# A nanobody on a DUF4864 domain: reading the interface one substitution at a time

The target is a DUF4864 domain-containing protein from the bacterium *Hwanghaeella grinnelliae*. The nanobody covers a patch where a short loop, Phe93 to Thr95, joins two helical stretches. Ile92, Phe93, Pro94, Val98 and Met102 give this patch a greasy surface. Glu97 and Asp101 add negative charge, Arg104 adds a positive one, and Gly105 offers exposed backbone. A good binder therefore has to satisfy both oil and charge.

All structures and binding effects described here come from computation; none has been measured in a laboratory. Residues are numbered sequentially along each chain, including the nanobody's.

Target sequence: MRKRPRPGPFSVPVDEKGKVMTRIPAFSRLHAPTLTILILAACLAGLPRAGQAQTAEQQAAIVTVIESQLNAFRRNDGPGAYGFAAPNIRTIFPTAEVFMDMVRGGYGFLIDPAAVEFLDVRAKGGDLYQAVRVIDRDGKRRIAIYQMERQEDGTWKIAAVYITEDPDAAV

Starting nanobody sequence: QVQLQESGGGLVQPGGSLRLSCAASGSITDRNMVGWYRQAPGKQREPVAISLSEGRAEYAEPVKGRFTISRDNAQNKVYLQMNSLKPEDTAVYYCWLFSKSSGQQSWGQGTQVTVSS

Structure prediction before any mutation:
């Protein structure tokens, strides 16, 4: 995980967190179209490109990784779940047992949730940020933002998970 | 942000013992993971001992059976008892805290442990 001097994302509702970690905003559709227009206005002296870099193949790949880790949690497969963590996570949590202790204590709602819905995804800084709605067994709704990091071999790993309240939960 | 301050390092002969202490500026609860890492000259920082839930702990192989991590949440302290010390235990030892609620980690400034005749 990239070091953040800012507060961690895990217990704080996300209010327009923008940047890399705790700053990712409430992941509404509000930015993608307008950012595309802004980018088109600028840089190439003729060749603006939107951040459409996430292809359908990349989207499918990161969804598969996230689903595989969630399935490993359901099976109580700590080593399997740990295998999807990016190097920054492995540096901090050096074994699957330490990693799973953190998951059980801070992300228990990811272990056998009642429902999971994949929402929008954004590209930023070479990473993909996949929003996922998670409903736990008590019916509590959360948005988990998975920061997906591409590895040198082209595979994807989970570098961070940011948790915020689901803005639609009030209904 | 919790601030951490280590103490108890020093010079000790092989076979000796030291007890490291770490004082936290805020509350330590069961929502915190705590641990000790070390960095020897020219090496990367490495895990030594990490306190887990339900009184469990994980130890690096070179220190198993010789080192014991403990915590006193009421006093906001973390300890590392180091017995049967060896020259290869020479390093700066860092206290570490991770908040399961916020996802943030905190590091102490480190305390030097030197094991030498």
């Amino acid at each position: 995980m990239r070091k953040r001097p800012r507060p961690g994302p895990f217990s704080v509702p996300v209010d327009e967190k923008g940047k890399v970690m705790t700053r990712i905003p409430a992941f509404s559709r509000l930015h993608a179209p307008t950012l595309t227009i802004l980018i088109l206005a600028a840089c190439l002296a003729g060749l603006p490109r939107a951040g459409q870099a996430q292809t359908a193949e990349q989207q499918a790949a990161i969804v598969t990784v996230i689903e595989s880790q969630l399935n490993a949690f359901r099976r109580n497969d700590g080593p399997g779940a740990y295998g999807f963590a990016a190097p920054n996570i492995r540096t901090i949590f050096p074994t699957a047992e330490v990693f799973m202790d953190m998951v059980r204590g801070g992300y228990g709602f990811l272990i056998d949730p009642a429902a999971v819905e994949f929402l929008d995804v954004r590209a930023k800084g070479g990473d993909l940020y996949q929003a996922v709605r998670v409903i736990d067994r008590d019916g509590k709704r959360r948005i988990a933002i998975y920061q997906m990091e591409r590895q040198e071999d082209g595979t994807w790993k989970i570098a961070a998970v940011y948790i915020t309240e689901d803005p639609d939960a009030a209904v | 942000q919790v601030q951490l301050q280590e103490s108890g390092g020093g010079l000790v002969q092989p076979g000796g013992s030291l007890r490291l202490s770490c004082a936290a500026s805020g509350s330590i609860t069961d929502r915190n993971m705590v641990g000790w890492y070390r960095q020897a000259p020219g090496k990367q920082r490495e895990p030594v001992a990490i306190s887990l839930s339900e009184g469990r702990a994980e130890y690096a192989e070179p220190v198993k059976g010789r080192f014991t991590i403990s915590r006193d949440n009421a006093q906001n302290k973390v300890y590392l008892q180091m017995n049967s010390l060896k020259p290869e235990d020479t390093a700066v030892y860092y206290c570490w805290l991770f908040s399961k609620s916020s996802g943030q980690q905190s590091w102490g400034q480190g305390t030097q442990v030197t094991v030498s005749s």

The starting nanobody is the first baseline. Each design below is built on the baseline of the moment, and replaces it only if predicted to be better.

## R31H/I50P/L52F

This design changed one CDR1 residue and two in CDR2. In the baseline, the side chain of Arg31 hydrogen-bonded to the backbone of the target's Gly105. Ile50 sat against Pro94 and Val98, and Leu52 against Val98 and Asp101.

The R31H/I50P/L52F form of the binder was predicted to grip the target far less tightly, so the baseline stayed. His31 and Pro50 made no lasting contact, while Phe52 reached Pro94 and Val98, and the whole binder shifted. Losing the hydrogen bond and the Ile50 packing together probably cost more than Phe52 returned, though the three effects can't be separated.

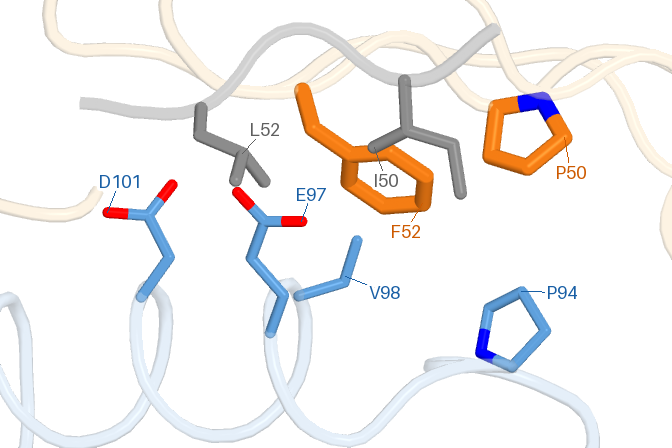
Close-up of I50P and L52F near the target's Pro94, Glu97, Val98 and Asp101, with old side chains in gray, new ones in orange and target residues in blue. The close-ups each come from a single predicted structure, whose polar contacts are dashed; only those that persist from model to model count as bonds in the text.

## M33L/E58Y

Here one substitution fell in CDR1 and one in CDR2. Met33 packed against the target's Phe93, Val98 and Met102. Glu58 touched Glu97 and Val98, which put two negative charges close together.

Against the target, the M33L/E58Y variant was predicted to perform better than the running best, and it became the new baseline. Leu33 kept only the Phe93 contact, while Tyr58 lay against Pro94, Thr95 and Val98. A likely reason is that Tyr58 removed the repulsion with Glu97 and added an aromatic surface, but the two substitutions were not tested apart.

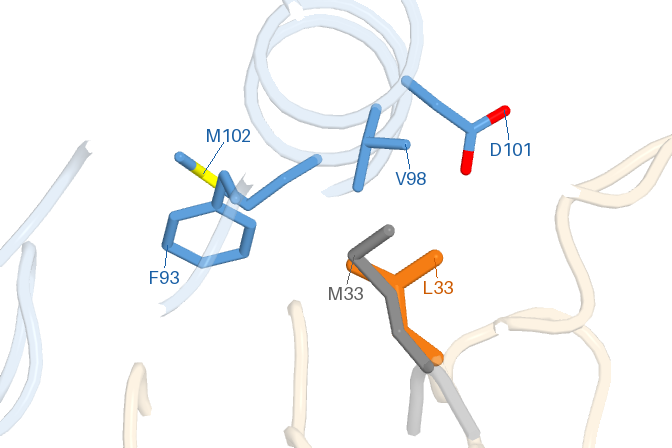
Close-up of M33L with the target's Phe93, Val98, Asp101 and Met102.

## I50K

This single substitution returned to CDR2, where Ile50 still packed against the target's Pro94 and Val98. It exchanged a compact greasy side chain for a long, positively charged one.

I50K is worth a look, because it was predicted to impair binding to the target severely. The baseline was kept. Lys50 did form a hydrogen bond to the backbone of Ile92, but its packing on Pro94 and Val98 was gone. The inference is that a charged side chain suits this greasy spot poorly, and one hydrogen bond doesn't make up for it.

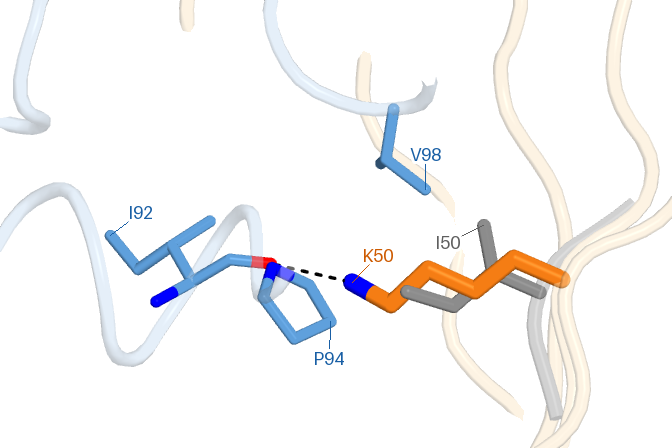
Close-up of I50K with the target's Ile92, Pro94 and Val98.

## L52K/F98A/G103Q

One CDR2 residue and two CDR3 residues changed together. Leu52 packed against the target's Glu97, Val98 and Asp101, and Phe98 against Phe93 and Met102. Gly103 made only a marginal contact with Pro9.

The complex formed by the target and the binder bearing L52K/F98A/G103Q is, by prediction, likely much looser than with the running best, which therefore stood. The model settled on no reliable placement, so there are no new contacts to interpret. Shrinking Phe98 to alanine plausibly gave up greasy surface, but the loss can't be assigned to any one substitution.

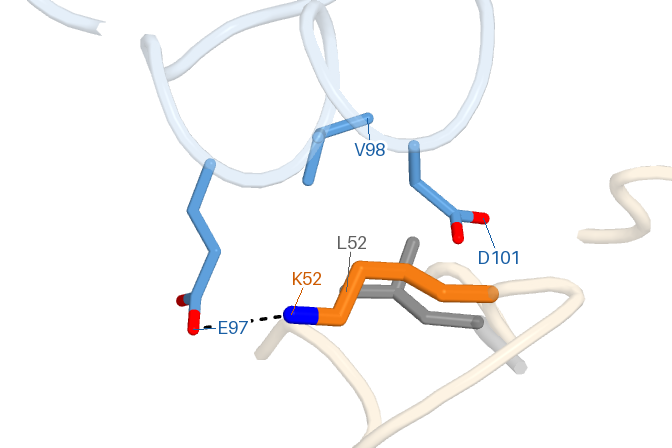
Close-up of L52K with the target's Glu97, Val98 and Asp101.

## L33F/Y58D

Both positions changed earlier were changed again. Leu33 rested on the target's Phe93, and Tyr58 covered Pro94, Thr95 and Val98.

Applied to the running best, L33F/Y58D was predicted to disfavor binding strongly, and the baseline didn't move. Again the binder had no dependable modelled position. Asp58 would bring back a negative charge in the neighborhood of Glu97, which may be part of the problem; the contribution of Phe33 can't be read from this pair.

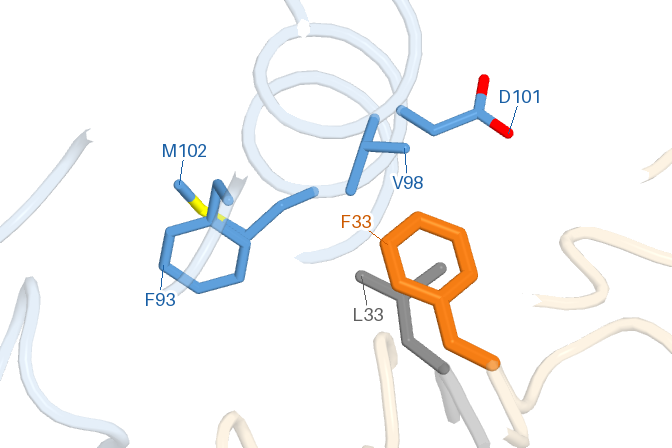
Close-up of L33F with the target's Phe93, Val98, Asp101 and Met102.

## I50L/K100G

This design paired a subtle CDR2 change with a drastic one in CDR3. Ile50 packed against the target's Pro94 and Val98. Lys100 formed a salt bridge with Asp101 and also lay against Gly105.

The I50L/K100G form was predicted to grip the target less tightly, a plain loss rather than a large one, and the baseline held. Leu50 kept both of its predecessor's contacts, but Gly100 only grazed Gly105 and Gly106. Leu33 gained a contact with Asp101, and Gln105 lost its own with Ile92. The missing salt bridge is a reasonable suspect, since glycine has no side chain to replace it.

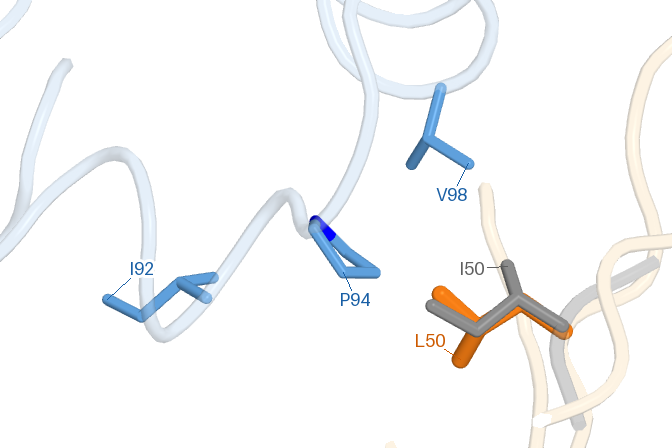
Close-up of I50L with the target's Ile92, Pro94 and Val98.

## I50V/S53D/G103P

Two CDR2 residues and one in CDR3 changed. Ile50 had its usual packing on the target's Pro94 and Val98. Ser53 hydrogen-bonded to Asp101 through both its backbone and its side chain, and Gly103 lightly touched Pro9.

Against the target, the I50V/S53D/G103P variant was predicted to perform worse than the running best, which was retained. Val50 only brushed Val98, and Pro103 found Tyr107. Asp53 kept the backbone hydrogen bond but set its negative charge beside that of Asp101. That repulsion probably hurt, although the binder also shifted and the substitutions came as a set.

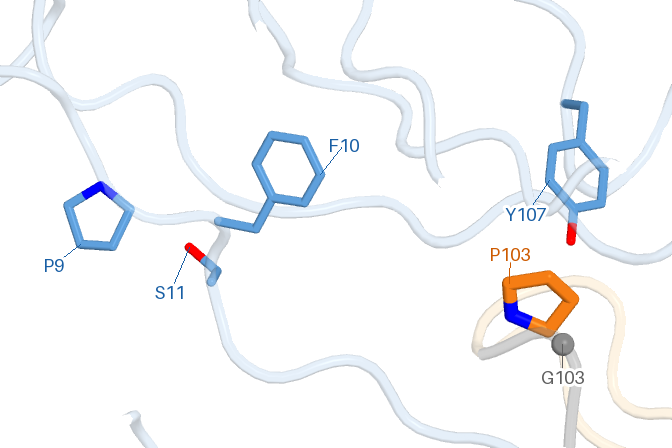
Close-up of G103P with the target's Pro9, Phe10, Ser11 and Tyr107.

## S53I/Y58R/G103S

The same serine changed again, this time to a greasy residue. In the baseline it held the target's Asp101 with two kinds of hydrogen bond. Tyr58 covered Pro94, Thr95 and Val98, and Gly103 stayed near Pro9 with little contact.

S53I/Y58R/G103S is worth a look, because it was predicted to impair binding to the target by a wide margin. The baseline carried on. No trustworthy placement emerged, so the contacts offer no direct explanation. Isoleucine's side chain can't hydrogen-bond to Asp101 as serine's did, which may have contributed.

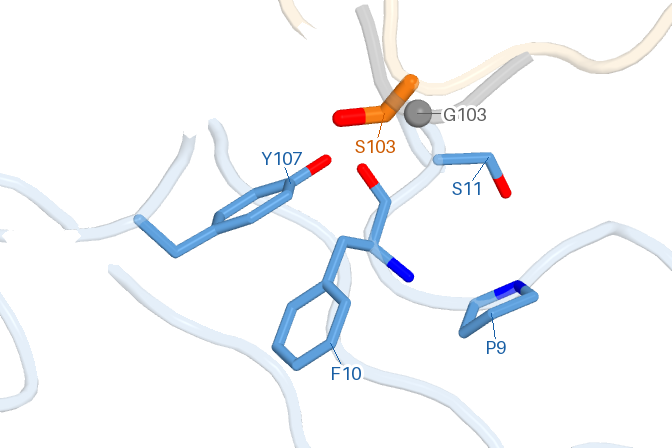
Close-up of G103S, laid onto the earlier design's pose, with the target's Pro9, Phe10, Ser11 and Tyr107.

## R31T/L33F/K100Y

Two CDR1 residues and one in CDR3 changed. Arg31 hydrogen-bonded to the backbone of the target's Gly105, Leu33 packed on Phe93, and Lys100 paired with Asp101 while touching Gly105.

The complex with R31T/L33F/K100Y is predicted to be much looser than with the running best, so nothing was carried forward. Thr31 had no stable contact. Phe33 touched Phe93, Asp101 and Met102, and Tyr100 lay on Gly105 and Gly106. The binder shifted, however, and Ile50, Leu52 and Phe98 each lost a contact. The shorter Thr31 probably couldn't replace arginine's hydrogen bond, but the blame remains shared.

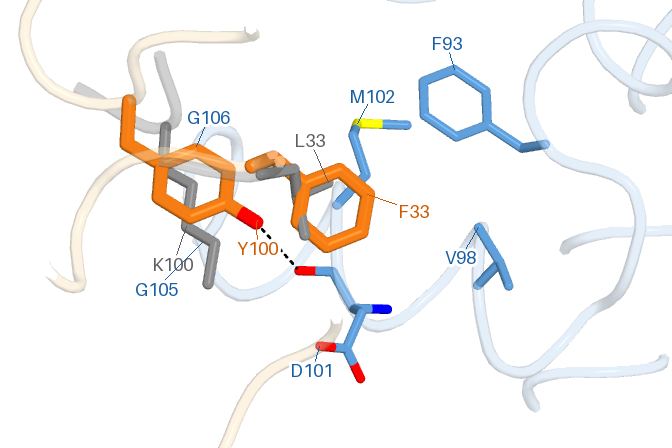
Close-up of L33F and K100Y, with the old binder laid onto the new pose, near the target's Phe93, Val98, Asp101, Met102, Gly105 and Gly106.

## Q104R

This single CDR3 substitution swapped a neutral polar residue for a positively charged one. In the baseline, Gln104 had no lasting contact with the target.

Applied to the running best, Q104R was predicted to be binding-neutral, and the baseline was left as it was. Arg104 of the binder made no steady contact either. A side chain that stays off the target has little to gain or lose, which is probably the whole story.

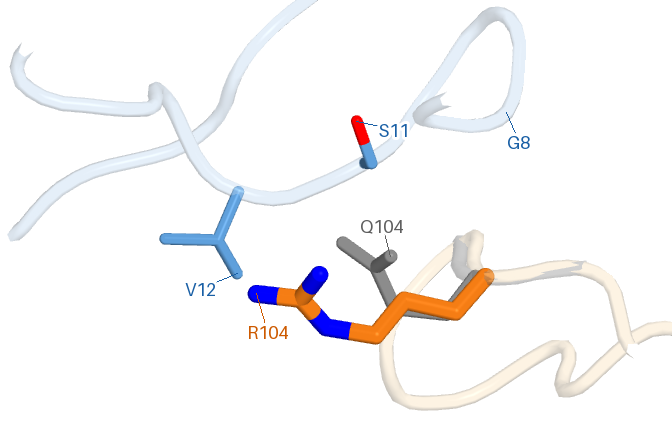
Close-up of Q104R with the target's Gly8, Ser11 and Val12.

## L33F/K100R

Phenylalanine at position 33 was now paired with a change that preserved charge. Leu33 packed on the target's Phe93, and Lys100 made its salt bridge with Asp101 and touched Gly105.

The L33F/K100R form was predicted to grip the target far less tightly, leaving the baseline in place. On paper the new contacts looked good: Phe33 met Phe93, Asp101 and Met102, while Arg100 kept the salt bridge and added Gly106. But Ile50 lost Val98 and Leu52 lost Glu97. The bulkier Phe33 may have disturbed its neighbors, though the contacts don't fully account for so large a drop.

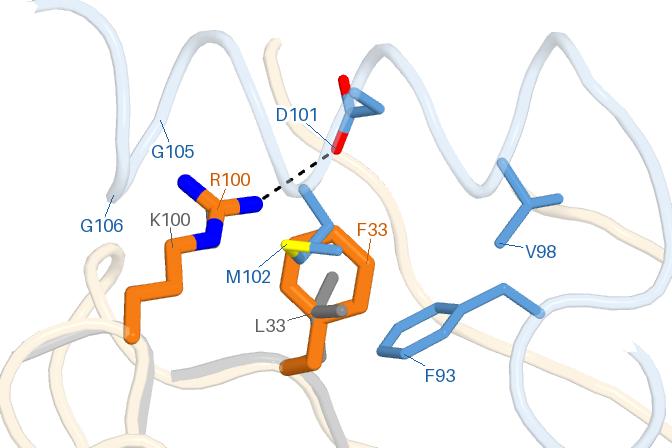
Close-up of L33F and K100R, with the old binder laid onto the new pose, near the target's Phe93, Val98, Asp101, Met102, Gly105 and Gly106.

## L33G/S102D/G103D

This design removed a CDR1 side chain and added two negative charges in CDR3. Leu33 packed on the target's Phe93, Ser102 had no steady contact, and Gly103 barely met Pro9.

Against the target, the L33G/S102D/G103D variant was predicted to perform far worse than the running best, which stayed. Asp103 hydrogen-bonded to Tyr107 and packed against it, and Lys100 picked up Met102. Gly33 only skimmed Met102, Asp102 touched nothing reliably, and Gln105 let go of Ile92. Losing leucine's greasy side chain likely mattered, but the set doesn't prove it.

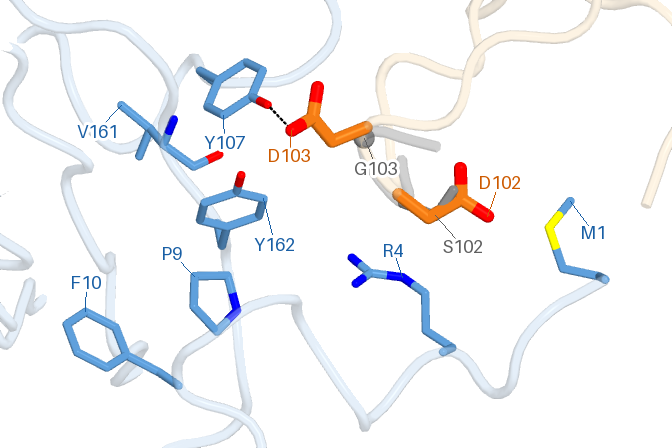
Close-up of S102D and G103D with target residues including Arg4, Pro9, Phe10, Tyr107 and Tyr162.

## R31H/S53W

The two residues changed here both made hydrogen bonds: Arg31 to the backbone of the target's Gly105, and Ser53 to Asp101 through backbone and side chain alike.

R31H/S53W is worth a look, because it was predicted to impair binding to the target heavily. The baseline remained. His31 just grazed Gly105, and Trp53 kept only the backbone hydrogen bond. Nearby, Arg56 lost its salt bridge with Asp101. Large, aromatic Trp53 may have crowded this polar corner, but His31 could be equally responsible.

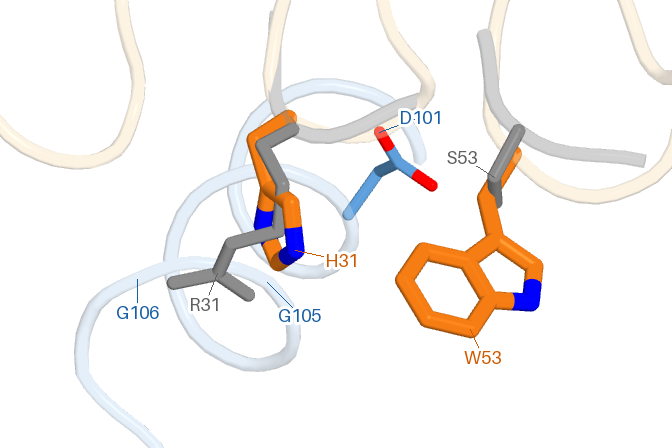
Close-up of R31H and S53W with the target's Asp101, Gly105 and Gly106.

## G103I

This substitution stood alone in CDR3. Gly103, with no side chain to offer, had only a faint contact with the target's Pro9.

The complex formed by the target and the binder bearing G103I is likely tighter than with the running best, according to the prediction, and this design became the new baseline. Ile103 packed against Gly106 and Tyr107. Because nothing else changed, the gain belongs to this substitution, and the added greasy surface is the probable cause.

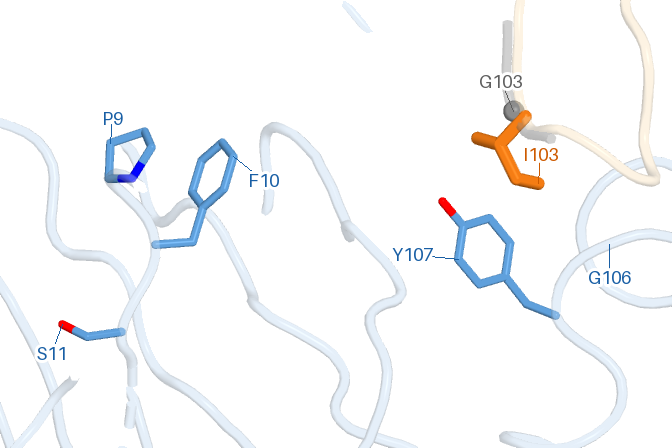
Close-up of G103I with the target's Pro9, Phe10, Ser11, Gly106 and Tyr107.

## A57T/K100Y/I103R

One CDR2 and two CDR3 residues changed. Ala57 had no steady contact. Lys100 made a salt bridge with the target's Asp101 and touched Gly105, and Ile103 packed on Gly106 and Tyr107.

Applied to the running best, A57T/K100Y/I103R was predicted to favor binding, and all three substitutions were carried forward. Thr57 still touched nothing steadily. Tyr100 exchanged the salt bridge for a hydrogen bond to Asp101. Arg103 hydrogen-bonded to the backbone of Gly106 and packed on Tyr107, Phe109 and Ile163, despite lying near the like-charged Arg142. Arg103's longer reach plausibly helped, but its share of the gain is unproven.

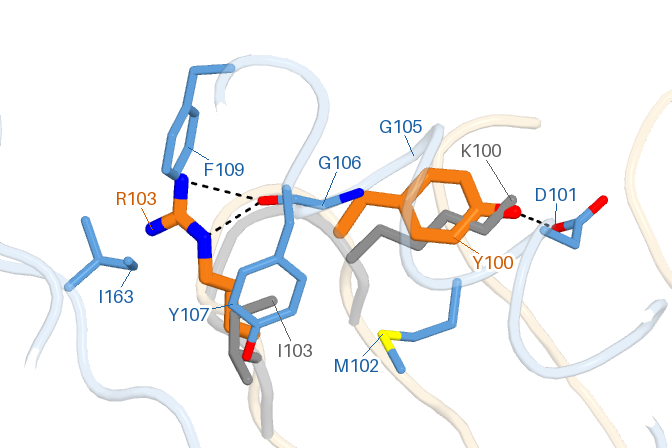
Close-up of K100Y and I103R with the target's Asp101, Met102, Gly105, Gly106, Tyr107, Phe109 and Ile163.

## L52H

This single CDR2 substitution replaced a greasy residue with a polar aromatic one. Leu52 packed on the target's Glu97, Val98 and Asp101.

The L52H form was predicted to grip the target about as tightly as before, so the baseline was not replaced. His52 kept all three contacts and added a hydrogen bond to Asp101. Leu33 regained Phe93, but Tyr58 lost Val98 and Tyr100 lost its hydrogen bond to Asp101. Gains and losses seem to have roughly cancelled.

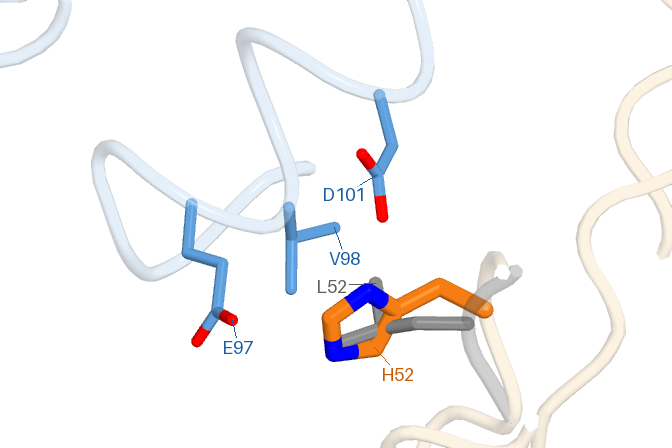
Close-up of L52H, with the old binder laid onto the new pose, near the target's Glu97, Val98 and Asp101.

## I50F/Y100I/R103K

One CDR2 and two CDR3 residues changed. Ile50 packed on the target's Pro94 and Val98. Tyr100 hydrogen-bonded to Asp101 and touched Gly105, while Arg103 held the Gly106 backbone and packed on Tyr107, Phe109 and Ile163.

Against the target, the I50F/Y100I/R103K variant was predicted to perform far worse than the running best, and the baseline stood. Phe50 kept its predecessor's contacts, but Ile100 held only Gly105 and Lys103 only Tyr107. The binder shifted, and Arg56 lost its salt bridge with Glu97. The lost hydrogen bonds probably weighed heavily, with no single substitution to blame.

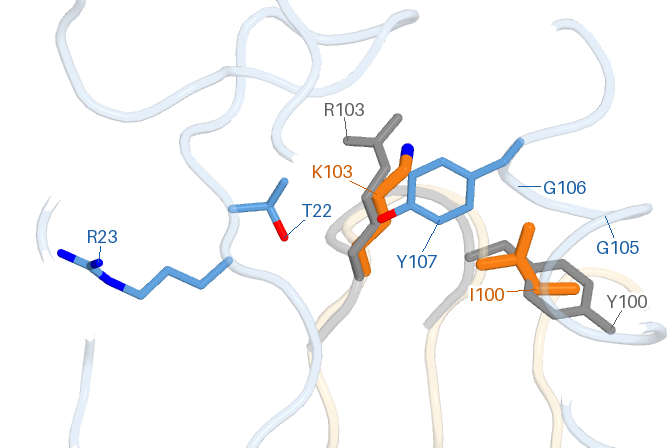
Close-up of Y100I and R103K, with the old binder laid onto the new pose, near the target's Thr22, Arg23, Gly105, Gly106 and Tyr107.

## The final design

The best design overall is the baseline set by A57T/K100Y/I103R. Relative to the starting nanobody it carries M33L, A57T, E58Y, K100Y and G103R, and it is predicted to bind far better.

Final nanobody sequence: QVQLQESGGGLVQPGGSLRLSCAASGSITDRNLVGWYRQAPGKQREPVAISLSEGRTYYAEPVKGRFTISRDNAQNKVYLQMNSLKPEDTAVYYCWLFSYSSRQQSWGQGTQVTVSS

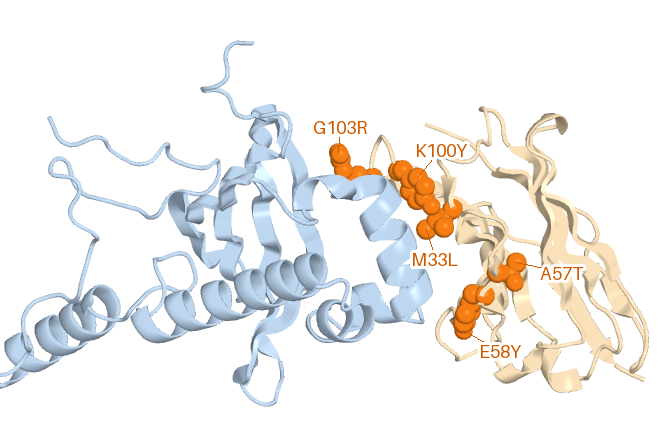
The whole final complex, with the target in pale blue, the binder in pale orange, and the side chains that differ from the start as orange spheres.

## What this target wants from a binder

The predictions favor a greasy center with polar anchors around it. At position 50, isoleucine facing the target's Pro94 and Val98 was never bettered, and lysine there failed on its own. Position 33 favors leucine; phenylalanine and glycine appeared only in losing sets, always with other changes. Position 58 favors tyrosine over a negative charge near Glu97. Position 52 tolerates leucine or histidine. Trp96 and Phe98 cover Ile92, Phe93 and Met102, and the one design that trimmed Phe98 fared badly.

Around that center, Asp101 wants partners that can hydrogen-bond or carry positive charge. Ser53 and Arg56 fill that role, and position 100 can apparently do so with lysine or tyrosine, although tyrosine also appeared in a losing set. Arg31 is worth keeping for its hold on Gly105, since every design that replaced it lost ground, though never through that change alone.

Position 103 offers the clearest lesson: a side chain reaching Gly106 and Tyr107 is better than glycine. Isoleucine showed this alone, and arginine extended the contact as part of a winning set. Touching Tyr107 isn't enough by itself, as the sets with proline, aspartate and lysine showed.

The things to avoid are charge in the greasy pocket at position 50, negative charge beside Glu97 or Asp101, and bulky replacements that gain contacts locally while loosening their neighbors.